# Helical minibinders against YkuV

The surface that the binder covered on the thiol-disulfide oxidoreductase YkuV took in an arginine-rich N-terminal loop, a strand running into a glycine-rich loop, and a helix bearing a methionine among basic residues. Nothing was measured; every structure and effect on binding here was computed.

Target sequence: MRLRTPMPELPEATTWYNSEPLTKEDLIGNKPTLIHFWSVSCGMCKEAMPNVNEFRDEYRDDLNVIAVHMPRSEKDLDLDQIQEVAKEHGITQPIYVDNRHALTDAFDNQYVPAYYVFDEEGNLRHFQAGGGGMKMLRKRVNRVLGLNQK

Starting binder sequence: MSEEDLEDLEEILEDFGISDLEEHLRRAFREARKAAEELGIPPLPEELLEEAAVKVIMGDFGGAEAVVRNYLGDRVSDEQLHRLMRDLIRRLLE

Structure prediction before any mutation:
Amino acid sequence: MRLRTPMPELPEATTWYNSEPLTKEDLIGNKPTLIHFWSVSCGMCKEAMPNVNEFRDEYRDDLNVIAVHMPRSEKDLDLDQIQEVAKEHGITQPIYVDNRHALTDAFDNQYVPAYYVFDEEGNLRHFQAGGGGMKMLRKRVNRVLGLNQK
Amino acid sequence: MSEEDLEDLEEILEDFGISDLEEHLRRAFREARKAAEELGIPPLPEELLEEAAVKVIMGDFGGAEAVVRNYLGDRVSDEQLHRLMRDLIRRLLE
């Protein structure tokens, strides 16, 4: 997905955890949004999750955070395992379960972990994929929140 | 690069306080070459490092790793490559 691309519509998930189903219209208009892709089989995702949890908790009134579970194999489709691992790693934000890759394909997402930062108008302002880079993610999130000054 | 791509790059450079990209890259490449040598990784051409570094600065760490892996092929282990990429990312963004 290229920078400045509008957020895709959110197709019907396999299921949602931690919230009722959300739409693009629920996310746009007053807050930026962090959408991040993870998988139960992804060690780097789990290692990075405390940083995501920190962003979620620190900015909870000012930032929408959505976790998208992207399966990488048939073993990653297990809904009970998705819930168990999410609980284990403190993933309390809304979880979009993407067992058919509907949202994955709409984002053209190739990696986990992957992080997409949309401004309050729903335009992509930052994309990062792969391990490392949590300092960069924080700076780019701060920019869409209006906190990167000087 | 499009005009919008340049704008986005300038935003990123501002966020990290990078006033001279060429000098920043030169320093990062010097350190990446030292790291490669210490890990037993063959010398990396400047053009490869430049392509990888631009991807890193734009947040595409997986794409940067792919560029380097495609060049090195079987000449490196996954662990050697992962360590090199972590060092490059750190030098560019920290």

At the start, acidic residues on binder helix 1 faced target R4, R125, R140 and R143. Binder G59 and F61 lay along the strand, while binder I12, F16 and L93 surrounded target M136. Each trial edited the running best, initially this design, and edits were carried forward only where stated.

## The loop beside the target strand

Trial 1 made G59→Y, replacing a binder glycine whose backbone hydrogen-bonded to that of target A129. Against the running best, the variant lost on predicted affinity. It could not be placed reliably on the target, perhaps because a rigid aromatic ring was hard to fit beside the strand.

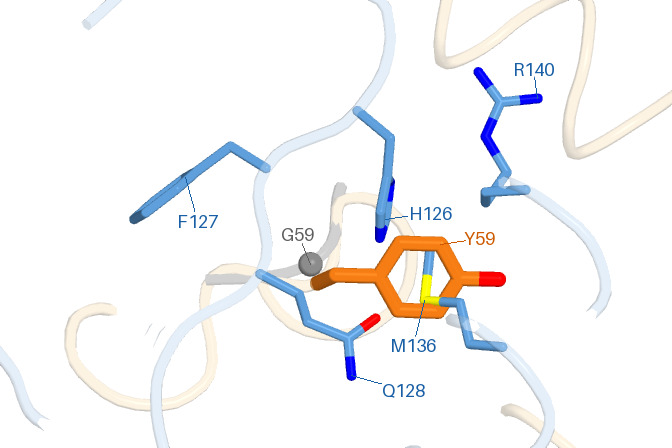
G59→Y overlaid on the earlier pose near target H126, F127 and Q128, with the old residue gray, the new one orange and target residues blue. These views use one predicted model apiece and draw its polar contacts as dashes; only those that persist from model to model count as bonds in the text.

Trial 2 made G59→L at the same backbone contact with target A129. The edit greatly strengthened predicted binding and was carried forward. The binder shifted, and L59 rested against target L3 and H126. Binder E4 gained a salt bridge to target R4, while binder E11 lost its bridge to target R140. Leucine probably buried nonpolar surface with a shape that fitted better than tyrosine's.

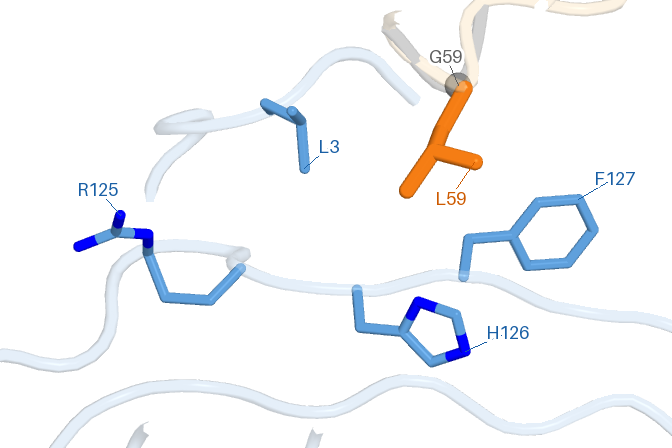
G59→L near target L3, R125, H126 and F127, with the earlier binder overlaid on the new pose.

## The acidic helix and nearby nonpolar contacts

Trial 3 combined E4→A + M58→N. Binder E4 had formed a salt bridge with target R4, and M58, in binder helix 3, had grazed target L3. The variant was predicted to underperform the running best by a wide margin. A4 still touched the arginine but could not pair with its charge, and N58 stayed peripheral. The lost charge may have mattered, though neither edit was tested alone.

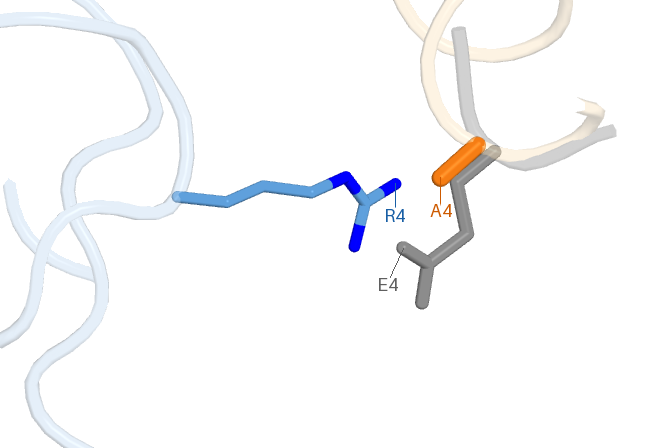
E4→A beside target R4.

Trial 4 made D15→Y, where the aspartate had paired with target R140 and R143 and made a backbone hydrogen bond to target K139. Swapping in tyrosine was expected to leave a much weaker binder. No dependable binding arrangement emerged, plausibly because a bulky neutral ring could not replace a carboxylate between arginines.

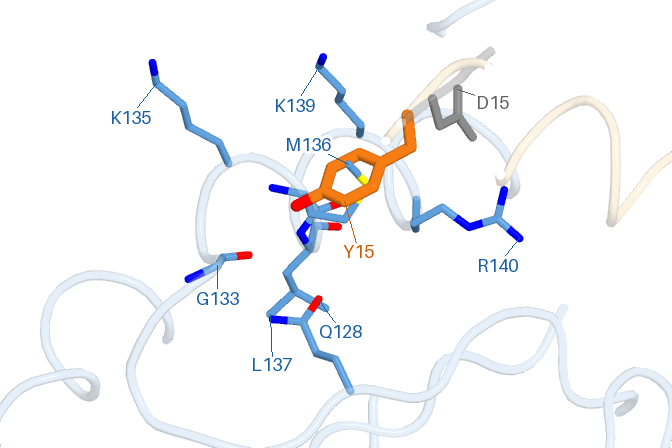
D15→Y overlaid on the earlier pose near target M136, K139 and R140.

Trial 5 paired E7→A + D60→L. Binder E7 had bridged to target R4, and binder D60 had leaned on target R2. Against the running best, this variant lost heavily on predicted affinity. Its placement was uncertain. Both edits removed negative charge near the target's basic N-terminus, so either could have contributed.

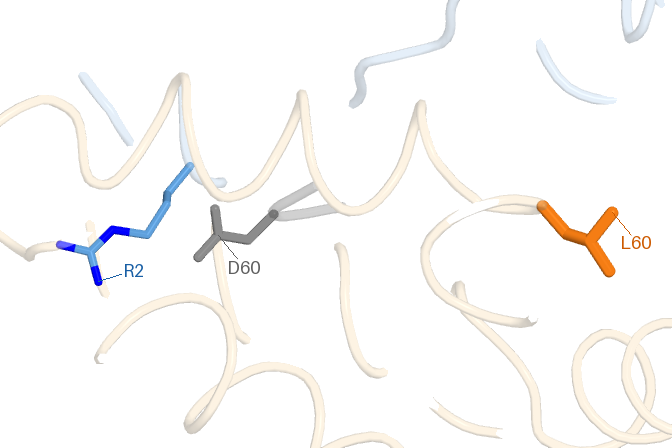
D60→L overlaid on the earlier pose beside target R2.

Trial 6 made M58→W at the binder's glancing contact with target L3. The edit weakened modelled binding. Tryptophan also only brushed that leucine, and binder E7 lost its salt bridge to target R4. The extra bulk apparently bought no useful packing.

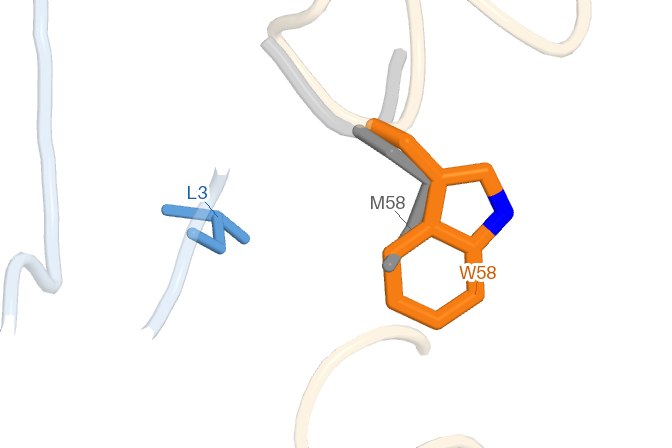
M58→W beside target L3.

Trial 7 combined E14→D + F16→I in helix 1, where E14 had paired with target R143 and F16 had pressed against target M136. This binder underperformed the running best in the prediction. Both contacts survived, and binder D15 and R86 reached target M136 and Y111, respectively, but binder E7 no longer bridged to target R4. A shorter acid or a missing aromatic ring may have fitted less well, though the contacts gave no clear answer.

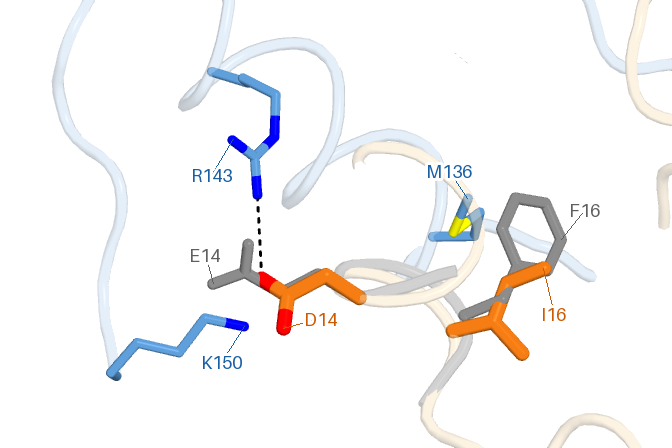
E14→D + F16→I near target M136, R143 and K150.

Trial 8 made L59→A, trimming the loop leucine that lay against target L3 and H126. Swapping in alanine was predicted to leave a weaker binder. In a shifted pose, A59 reached only target L3. Binder E11 regained its bridge to target R140, and binder R86 and I89 met target Y111, while binder E7 lost its bridge to target R4. Leucine's longer reach probably mattered in this setting.

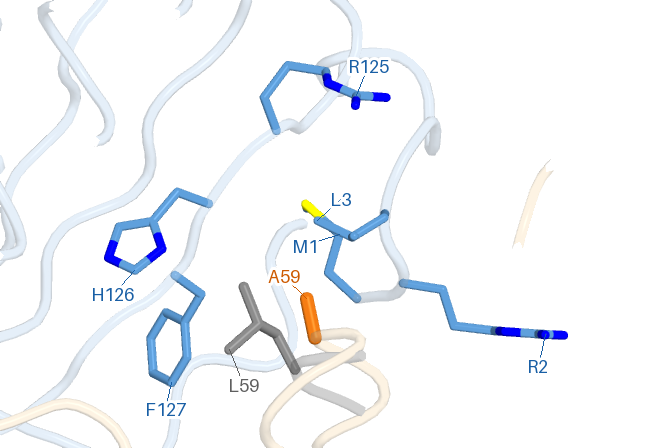
L59→A near target L3, R125, H126 and F127.

Trial 9 combined D8→F + F61→E. Binder D8 had touched target L3 and paired with target R4 and R125, while binder F61 had rested on target F127. The variant fell far behind the running best on computed affinity. It had no well-defined pose. Removing an acid from among arginines and putting one against an aromatic ring were both plausible causes.

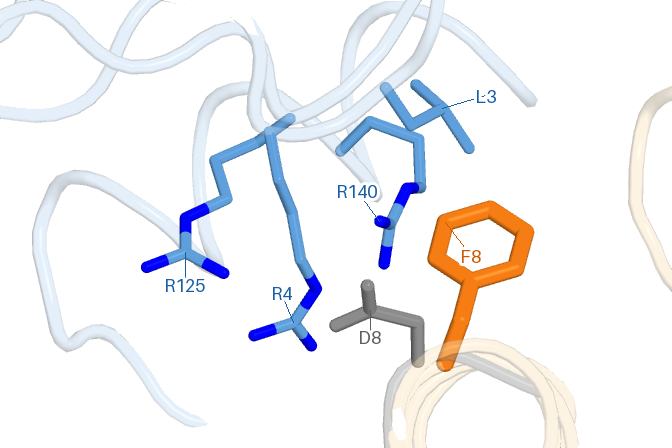
D8→F among target L3, R4, R125 and R140.

Trial 10 made D15→Q + F16→W, changing the acid that paired with target R140 and R143 and the ring on target M136. Together the edits sharply weakened predicted binding. The complex could not be modelled with confidence. Glutamine lacked the charge and tryptophan added bulk, but this trial could not separate their effects.

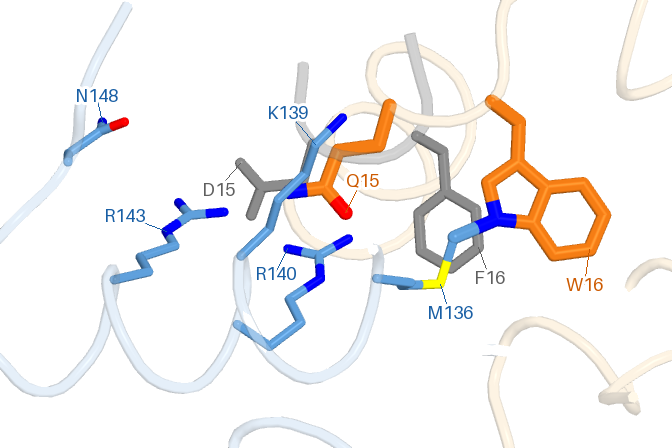
D15→Q + F16→W near target M136, R140 and R143.

Trial 11 made F16→W alone, at the contact with target M136. The binder was predicted to fall well short of the running best. Again its position was unresolved, suggesting that the larger ring did not fit here. This edit alone could have accounted for the previous result.

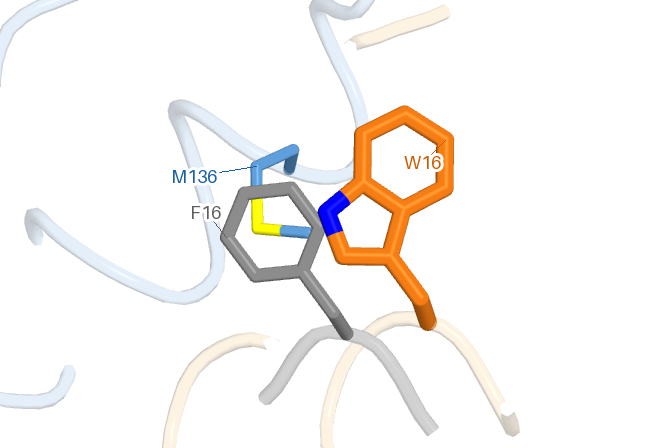
F16→W beside target M136.

## Helix 5 and the surface around target M136

Trial 12 made I89→Y at a helix 5 position that had no lasting contact with the target. Swapping in tyrosine gave a stronger predicted binder, which became the running best. Y89 lightly touched target Q128 and A129. Binder F61 met target Y111, and binder E65 and H82 gained hydrogen bonds to target Y111 and Q110, respectively. The benefit may therefore have been partly indirect.

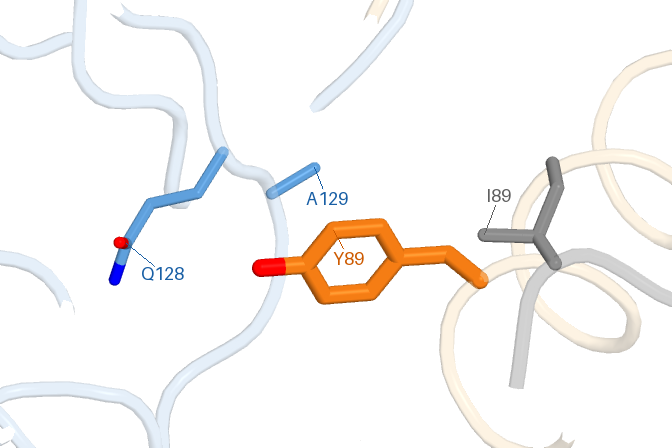
I89→Y near target Q128 and A129.

Trial 13 combined L59→G + L93→F. Binder L59 had lain against target L3 and H126, whereas binder L93 no longer had a consistent partner. Against the running best, the variant won on predicted affinity, and both edits were kept. F93 settled on target M136, and G59 skimmed target M1 and F127. Binder I12 also reached the helix methionine, and binder E11 bridged to target R140 and R143, although binder D60 and H82 lost their contacts with target R2 and Q110. Since leucine had earlier beaten glycine, the phenylalanine may have offset its removal, but neither edit was isolated here.

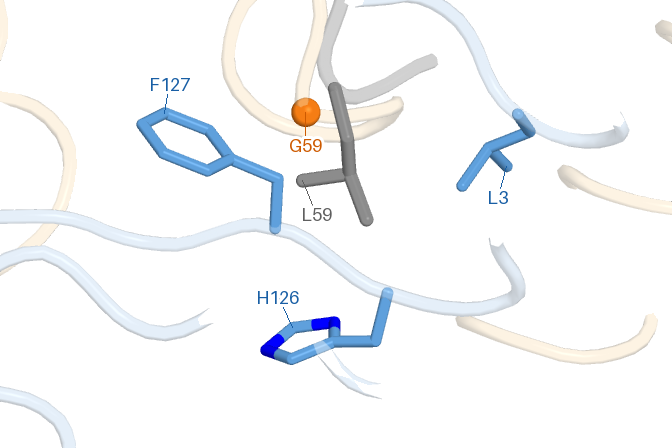
L59→G near target L3, H126 and F127.

Trial 14 made H82→F + R90→S, replacing binder residues that had touched target Y111 and G132, respectively. The pair greatly weakened computed binding. Neither new side chain held a contact, binder E65 and M85 lost their links to target Y111, and binder F61 left target Q128. This edge of the interface seemed to loosen, though the share of each edit was unknown.

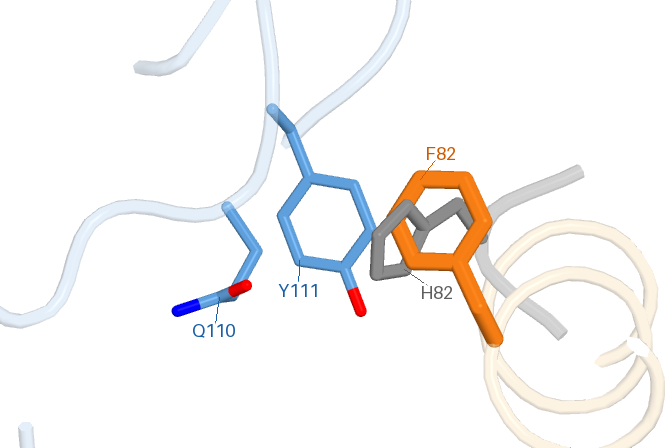
H82→F near target Q110 and Y111.

Trial 15 made Y89→I, removing a tyrosine that by then lay against target Q128 and hydrogen-bonded to it. The binder was predicted to underperform the running best substantially. The pose moved, with I89 on target Y111 and binder F93 reaching target Q128. Binder E11 lost its bridge to target R143, and binder I12 and F61 came away from target M136 and Y111. Together with trial 12, this suggested that tyrosine's ring and hydroxyl helped seat the wider interface.

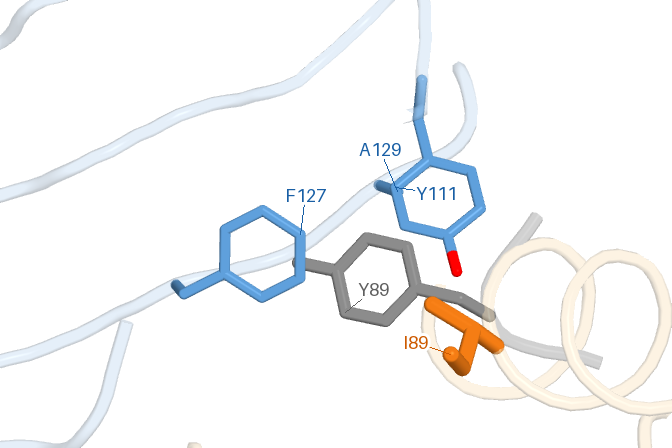
Y89→I near target Y111, F127 and A129, with the earlier binder overlaid on the new pose.

## Contacts at the strand and the basic helix

Trial 16 combined L9→I + D60→N. Binder L9 had made no persistent target contact, and binder D60 had only grazed target R2. Swapping in the pair was expected to leave a stronger binder, and both edits were carried forward. The binder shifted, bringing N60 against target F127. Binder E4 traded packing against target R4 for a salt bridge to target R2, and binder E11 bridged to target R4. Binder I12 moved from target M136 to R140, and binder D8 lost its bridge to target R125. A neutral amide may have sat more easily beside the strand, but an internal effect of I9 could not be excluded.

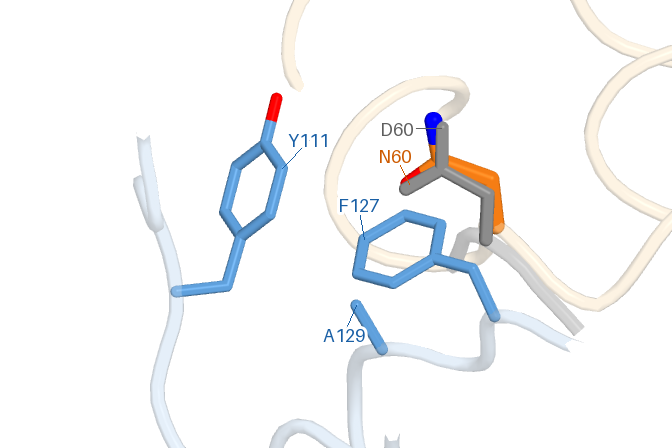
D60→N near target Y111, F127 and A129, with the earlier binder overlaid on the new pose.

Trial 17 made D15→H, where the aspartate had bridged target R140 and R143 and hydrogen-bonded to target N148. Against the running best, the variant lost badly on predicted affinity. As with the other replacements here, no reliable pose emerged, which pointed to a need for a compact negative side chain.

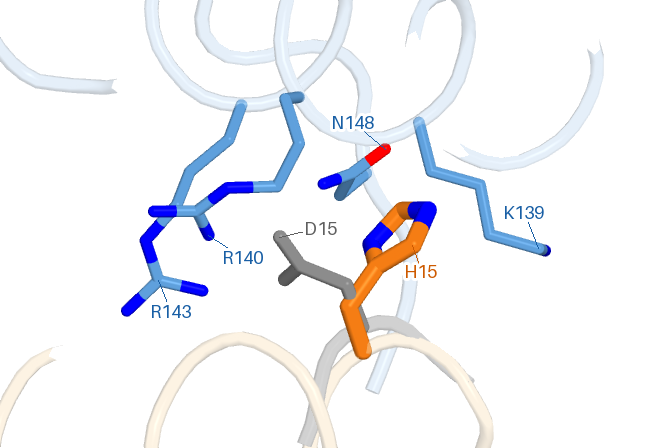
D15→H overlaid on the earlier pose near target R140, R143 and N148.

Trial 18 made N60→M at the loop's contact with target F127. The edit markedly weakened predicted binding. Methionine kept that contact, while binder D15 lost its hydrogen bond to target N148. The loop may have preferred a short polar residue, but the contacts did not explain so large a drop.

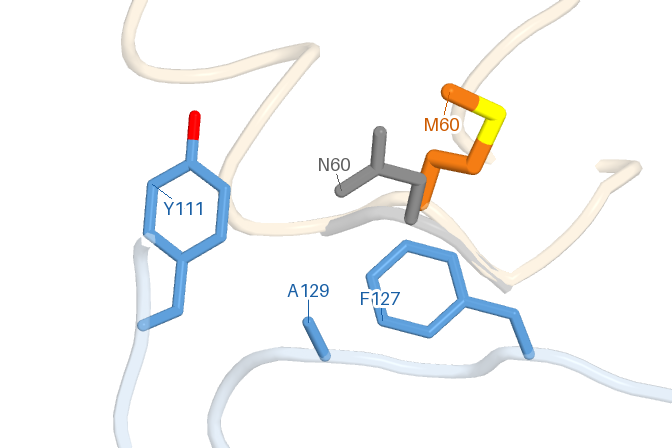
N60→M near target Y111, F127 and A129.

## The whole interface

The best design overall came from trial 16 and ranked far above the start in predicted binding. It carried L9→I + D60→N + I89→Y + L93→F, with position 59 back at glycine.

Final binder sequence: MSEEDLEDIEEILEDFGISDLEEHLRRAFREARKAAEELGIPPLPEELLEEAAVKVIMGNFGGAEAVVRNYLGDRVSDEQLHRLMRDLYRRLFE

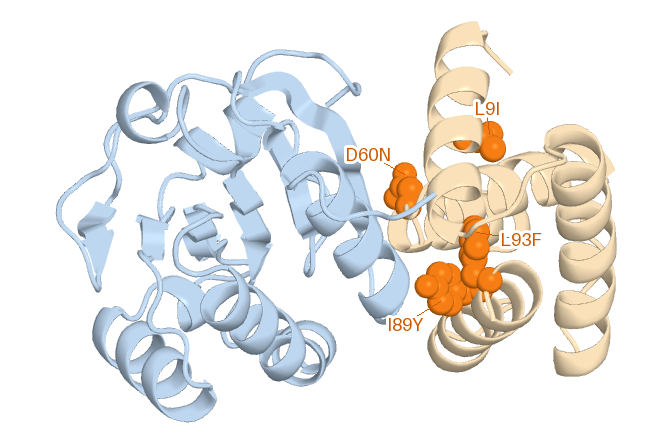
The final complex, with the target pale blue, the binder pale orange and side chains that differ from the start as orange spheres.

The predictions favored an acidic face on binder helix 1, with E4, D8, E11, E14 and D15 meeting the target's arginines; the evidence was clearest for D15. Around target M136 they favored aromatic residues: phenylalanine at binder position 16, tyrosine at 89 and, on the evidence of a paired edit, phenylalanine at 93.

Along the strand, the favored design used the backbones of binder G59, F61 and G62 to hydrogen-bond with target A129, with a small polar residue at binder position 60 and F61 against the glycine-rich loop. Leucine at binder position 59 had suited an earlier pose. In the binder, the predictions disfavored stripping charge from helix 1, tryptophan at 16 or 58, tyrosine at 59, long nonpolar side chains at 60, isoleucine at 89, and the combined edit H82→F + R90→S.